# Replacements in an antibody Fv against a Rhizobium DUF982 protein

The target is a DUF982 domain-containing protein from Rhizobium: MFQTAWRKPVVVRLPKNIRIIRTAAEATDCLTVDWPIRHGNAYEAALRACIDCFEGYTTANETRIAFVAACREANALISA

The starting Fv, numbered sequentially along each chain: VH: EVQLVQSGAEVKKPGSSVKVSCKASGGTLFFHTWSWVRQAPGQGLEWMGGIQHIFGKTNYAQKFQGRVTITADESTSTAYMELSSLRSEDTAVYYCARKSVGREAIISWGQGTLVTVSS VL: NFMLTQPHSVSESPGKTVTISCTRSSGKDEIRSVYWYQQRPGSAPTTVIYRKGLLASGVPDRFSGSIDSSSNSASLTISGLKTEDEADYYCQSASRASTTGVFGGGTKLTVL

All structures and binding outcomes here are computed predictions, not measurements.

## Step 1: light-chain A97S

Per the model, light-chain A97S probably does not alter affinity. The backbone already hydrogen-bonds to target D52, and the serine hydroxyl adds another bond to it, perhaps worth little more than the bonds to water it displaces. The starting design remains the current lead.

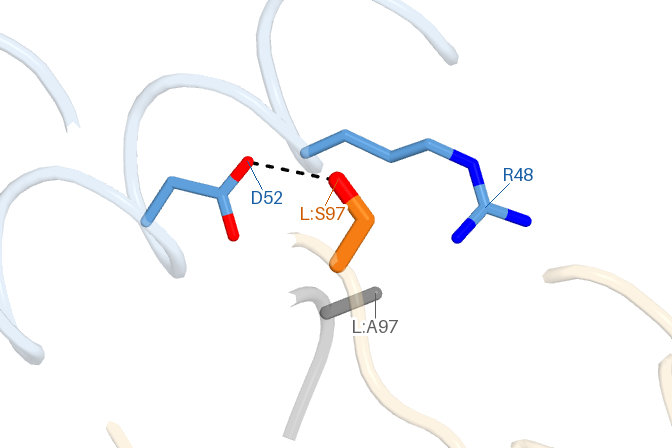
Light-chain A97S beside target R48 and D52, with the old side chain gray, the new one orange and target residues blue. Each close-up shows one of several predicted models, with close polar atoms joined by dashes; the text follows the consensus of the predictions, so the two can differ.

## Step 2: heavy-chain F55Y/A105D, light-chain Y35F/S98T

Introduced together, these replacements are a large predicted setback and are dropped. The model cannot place this variant reliably, so only the old contacts offer clues. Light-chain Y35F removes the hydroxyl that bonds to target E55, and heavy-chain A105D puts a charge where alanine meets target F54. Either could be costly.

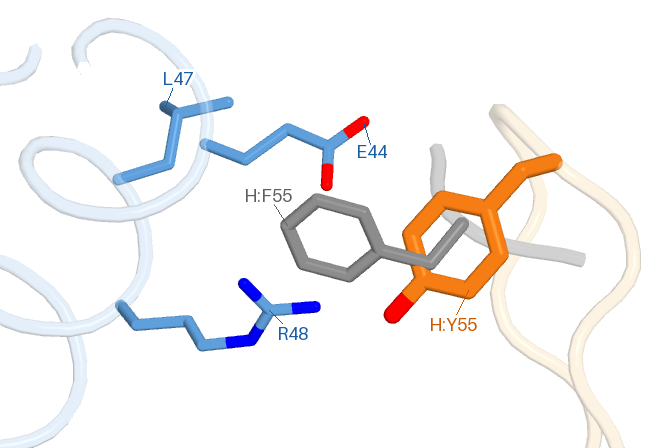
Heavy-chain F55Y, laid onto the earlier pose, with target E44, L47 and R48.

## Step 3: heavy-chain V101Y

Under heavy-chain V101Y, predicted affinity moves upward. Valine in CDR-H3 rests against target F54 alone. Tyrosine covers target I51 as well and hydrogen-bonds to E55, while its backbone bonds to T32. A ring with a polar tip seems well suited to a hydrophobic patch bordered by an acid. This becomes the current lead.

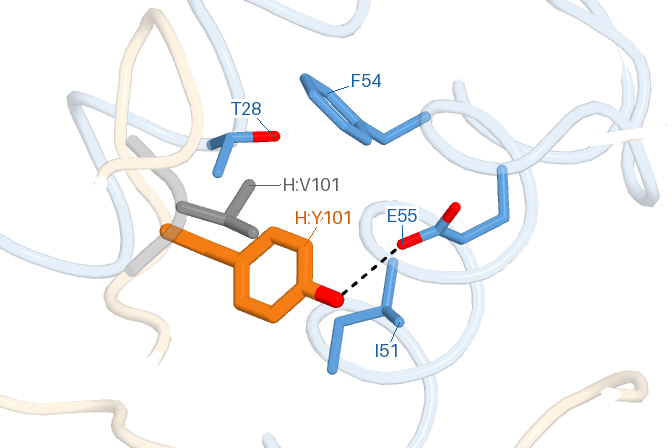
Heavy-chain V101Y with target T28, I51, F54 and E55.

## Step 4: heavy-chain Y101D/A105L, light-chain S33R/A97N

This variant has far lower predicted affinity than the current lead and is discarded. No dependable pose emerges. Plausible causes are the loss of the heavy-chain Y101 ring from target I51 and F54, and crowding where the small light-chain S33 bonds to target E55.

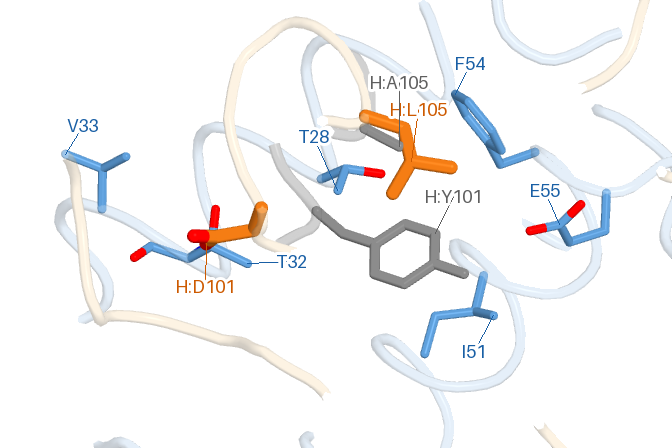
Heavy-chain Y101D/A105L, laid onto the earlier pose, near target I51, F54 and E55.

## Step 5: heavy-chain F31I/R103P, light-chain R32H/R96G

The prediction for this set is affinity-neutral, so the current lead stays. Heavy-chain I31 adds target T32 and L47 to the I51 contact, and heavy-chain P103 meets target F54 while removing a positive charge near target R19. Light-chain H32 stays on target Y57, but R96G gives up packing and a hydrogen bond there. Gains and losses may cancel.

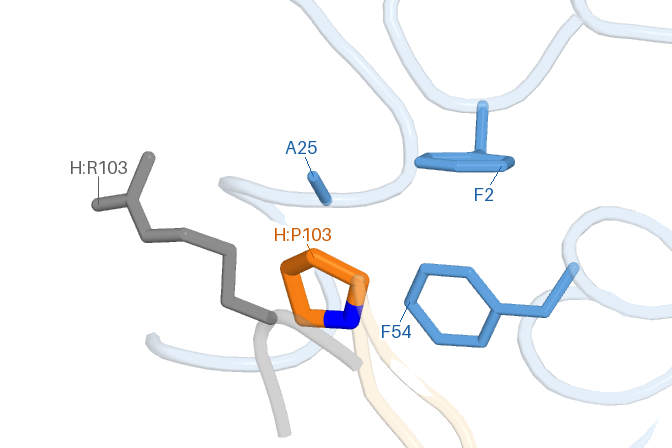
Heavy-chain R103P with target F2, A25 and F54, the old binder laid onto the new pose.

## Step 6: heavy-chain F55L

According to the model, heavy-chain F55L probably leaves affinity unchanged. Leucine in CDR-H2 keeps target E44 and L47 but loses R48, suggesting that a smaller hydrophobic side chain suffices on this helix. The current lead retains phenylalanine.

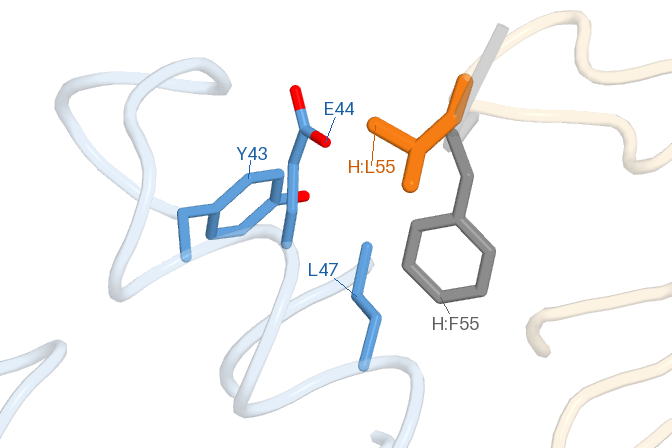
Heavy-chain F55L with target Y43, E44 and L47, the old binder laid onto the new pose.

## Step 7: heavy-chain L29S/F30G/F55L/A105F

Introduced into this binder, these replacements are a large predicted improvement and become the current lead. Heavy-chain F105 offers target F54 a ring in place of a methyl group. F30G gives up packing on target T32 and R38 and a backbone bond to T32, while heavy-chain I54 gains T32 and heavy-chain F31 gains target L47. Heavy-chain S29 makes no lasting contact.

Since F55L alone is neutral, the gain may come from aromatic packing, a resettled CDR-H1, or both.

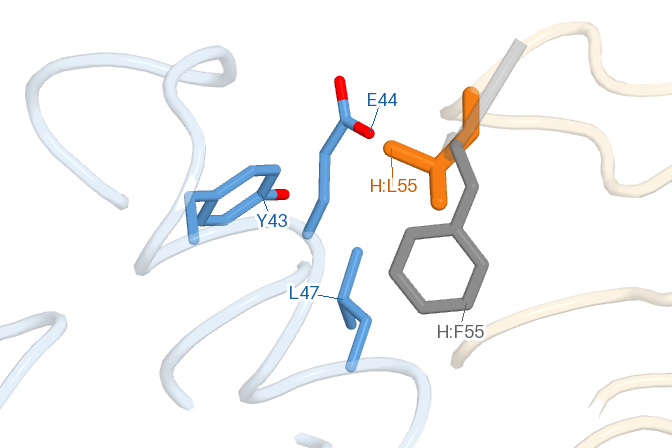
Heavy-chain F55L near target Y43, E44 and L47, with the old binder superposed on the new pose.

## Step 8: heavy-chain L55F, light-chain R96Y

Under this pair, predicted affinity moves downward, and neither replacement is kept. Heavy-chain F55 regains target R48, but heavy-chain F31 and I54 lose target T32. Light-chain Y96 still lies against target Y57, without arginine's hydrogen bond to its backbone. Either loss could contribute.

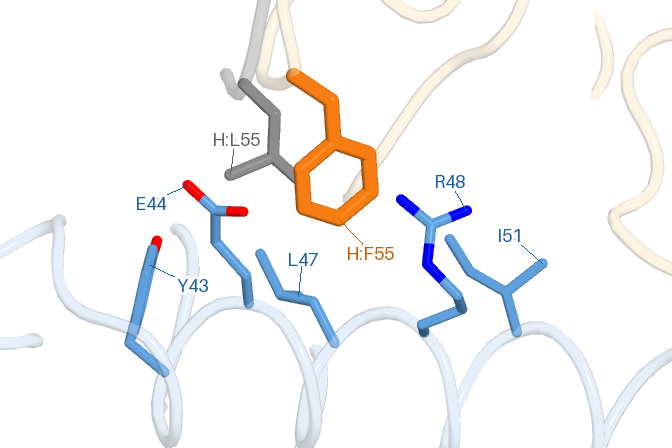
Heavy-chain L55F with target E44, L47 and R48.

## Step 9: heavy-chain F31I/R103P

Variant F31I/R103P has higher predicted affinity than the current lead and takes its place. The branched heavy-chain I31 keeps target L47 and I51 and trades T32 for T28. Proline gives up a salt bridge to target D29 but stays against it, and removes a likely repulsion from target R19. The light-chain replacements in step 5 may have masked this benefit, although the background also differs.

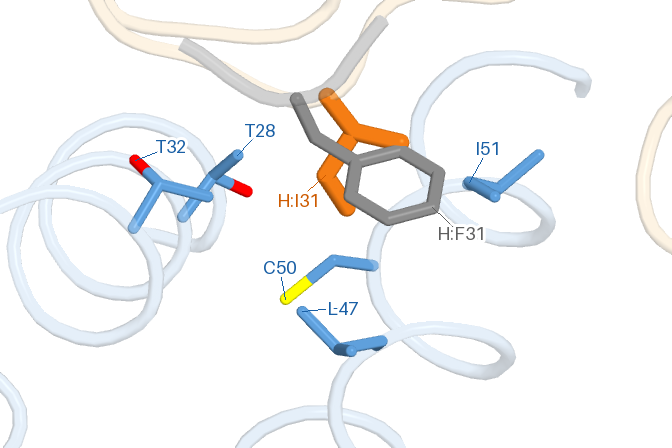
Heavy-chain F31I among target T28, T32, L47, C50 and I51.

## Step 10: heavy-chain Q52I/F105K, light-chain R96G/S98L

The model marks this set as affinity-reducing, and it is dropped. Heavy-chain K105 still reaches target F54, but a flexible, charged side chain is probably a poorer partner than a ring. Light-chain G96 again loses arginine's hold on target Y57. A new salt bridge from heavy-chain K57 to target E44 evidently does not compensate.

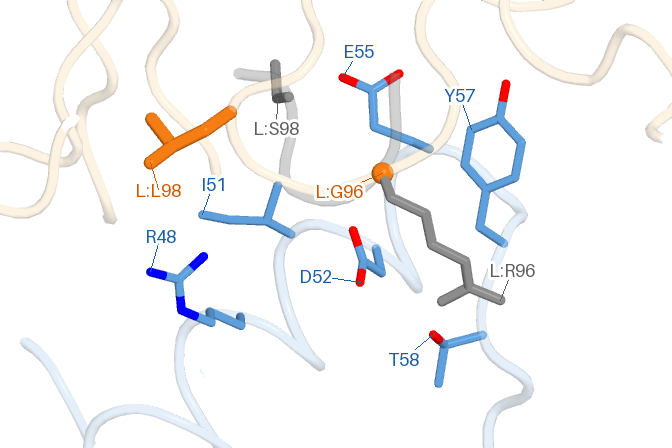
Light-chain R96G/S98L near target R48, D52 and Y57.

## Step 11: heavy-chain T28S

Per the model, heavy-chain T28S probably has no effect on affinity. Neither side chain keeps contact with the target from this CDR-H1 position, and the current lead stands.

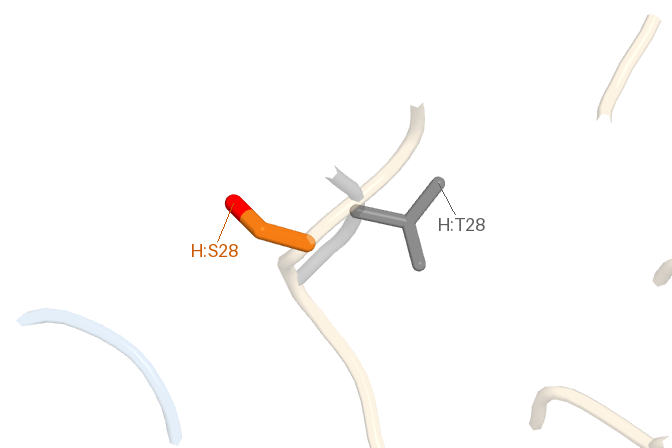
Heavy-chain T28S, with no target residue close enough to draw.

## Step 12: heavy-chain I54R, light-chain A97R

Introduced together, these arginines are a neutral change for predicted binding and are not kept. Light-chain R97 adds a salt bridge to target D52 while preserving the backbone bond. Heavy-chain R54 leaves target L47 for T32 and brings its charge close to target R38, which may offset that gain.

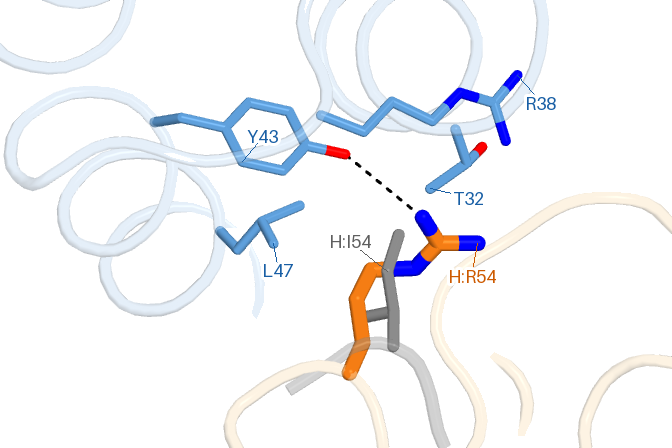
Heavy-chain I54R with target T32, R38, Y43 and L47.

## Step 13: heavy-chain Q52H/I54W, light-chain S33K/R96Q

Under these replacements, predicted affinity falls steeply, and the current lead stays. Heavy-chain W54 spreads over target T32, R38 and L47, while heavy-chain H52 only grazes target I51. Light-chain K33 loses serine's hydrogen bond to target E55, and light-chain Q96 bonds to target Y57 through its backbone instead of its side chain. The lost E55 bond is a reasonable suspect, since lysine forms no salt bridge in its place.

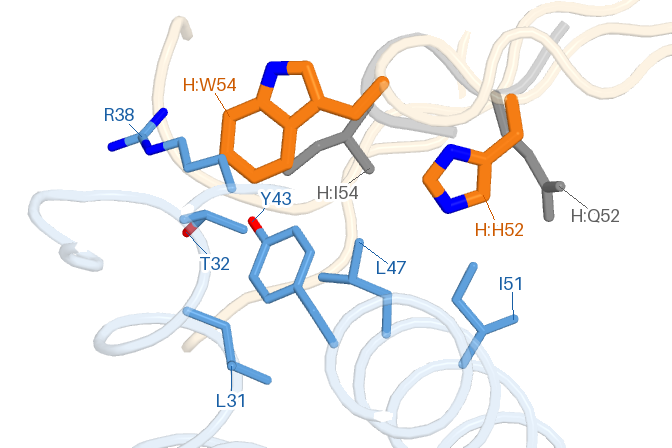
Heavy-chain Q52H/I54W near target T32, R38, L47 and I51.

## Step 14: heavy-chain G30D/Y101D, light-chain R32K/S98T

This variant sits far below the current lead in predicted affinity and is discarded. Heavy-chain D101 keeps target I51 but loses F54 and E55, probably because a short acid suits neither a ring nor another carboxylate. Heavy-chain F105 also comes off F54, and heavy-chain D30 loses glycine's backbone bond to target T32. Light-chain K32 preserves the contact with target Y57.

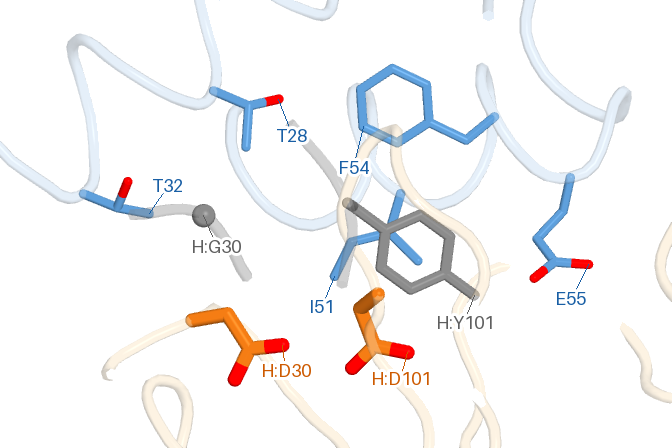
Heavy-chain G30D/Y101D with target T32, I51, F54 and E55.

## Step 15: light-chain S95E/S98L

The prediction for this pair is affinity-neutral. Both positions lie at the CDR-L3 fringe: residue 95 brushes target Y57 before and after, and L98 loses only glancing contacts with target I51 and E55. Neither is carried forward.

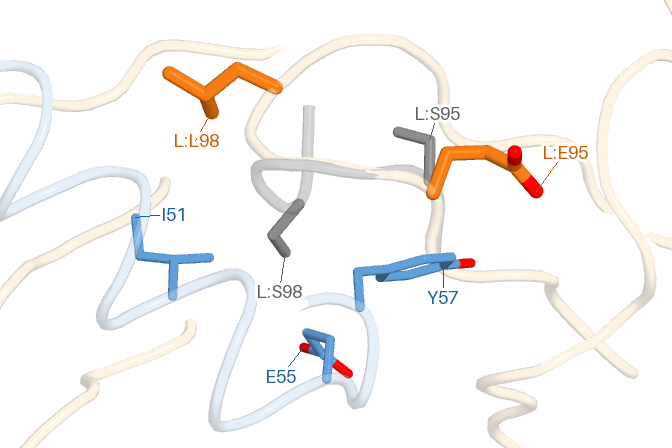
Light-chain S95E/S98L with target I51, E55 and Y57.

## Step 16: heavy-chain Q52I, light-chain D29I/I31S/R32H

Per the model, this set probably boosts affinity, and it becomes the current lead. Heavy-chain I52 settles against target R48, where glutamine only skimmed target I51. Nearby, heavy-chain K57 forms a salt bridge with target E44, as it does with Q52I in step 10, hinting that isoleucine repositions CDR-H2. Light-chain H32 keeps target Y57, while I29 and S31 on that chain make little or no contact. No single replacement can take the credit.

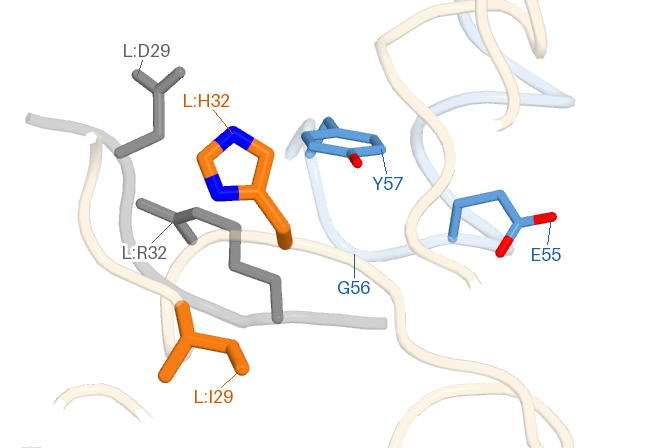
Light-chain D29I/R32H with target E55, G56 and Y57.

## Step 17: heavy-chain F105P

Introduced alone, heavy-chain F105P is a large predicted setback and is rejected. Proline still touches target F54, but it offers less surface and may distort CDR-H3. The effect reaches CDR-H2, where heavy-chain I52, I54 and K57 lose their packing against target R48, R38 and E44, respectively.

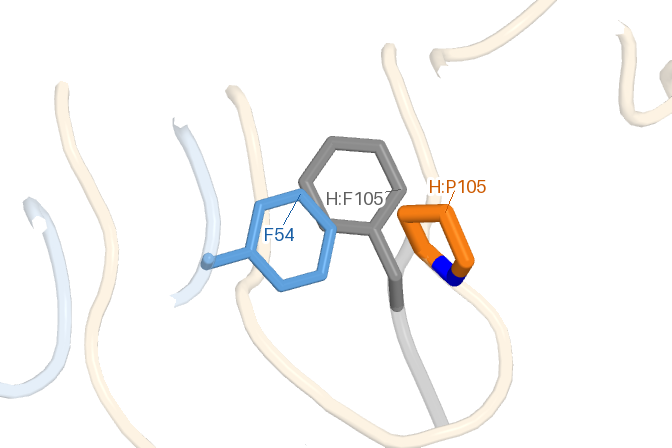
Heavy-chain F105P beside target F54.

## The resulting design

The best design comes from step 16 and is predicted to bind far better than the start. It carries heavy-chain L29S/F30G/F31I/Q52I/F55L/V101Y/R103P/A105F and light-chain D29I/I31S/R32H.

Its sequence: VH: EVQLVQSGAEVKKPGSSVKVSCKASGGTSGIHTWSWVRQAPGQGLEWMGGIIHILGKTNYAQKFQGRVTITADESTSTAYMELSSLRSEDTAVYYCARKSYGPEFIISWGQGTLVTVSS VL: NFMLTQPHSVSESPGKTVTISCTRSSGKIESHSVYWYQQRPGSAPTTVIYRKGLLASGVPDRFSGSIDSSSNSASLTISGLKTEDEADYYCQSASRASTTGVFGGGTKLTVL

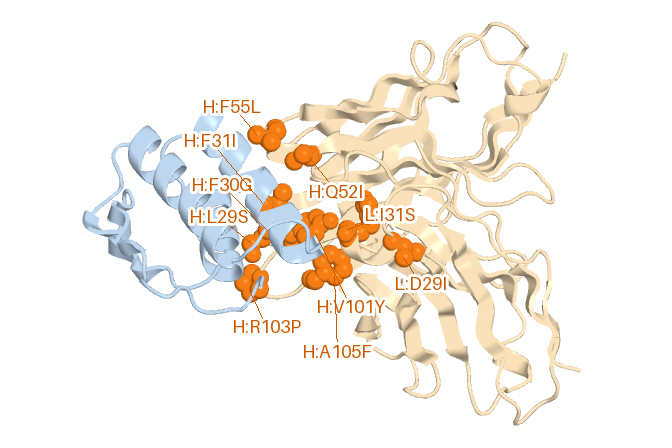
The whole final complex, with the target pale blue, the binder pale orange and side chains that differ from the start as orange spheres.

## What this target wants

The predictions favor aromatic side chains around target I51 and F54: tyrosine at heavy-chain 101, the only gain traced to a single replacement, and phenylalanine at heavy-chain 105. Aliphatic residues at heavy-chain 31, 52 and 55 suit the neighboring surface around target L47 and R48.

The favored designs also surround target E55 with polar partners: heavy-chain K99 and Y101 and light-chain S33 and Y35. Light-chain R96 and the nearby backbone hold target D52 and Y57, while heavy-chain K57 and E74 pair with target E44 and R38.

The clearest thing to avoid is proline at heavy-chain 105. Charges at heavy-chain 101 or 105, long basic residues at light-chain 33 and loss of the light-chain Y35 hydroxyl also look unfavorable, though each appears only in combination. Extra bonds to target D52 bring no predicted gain in the variants tried.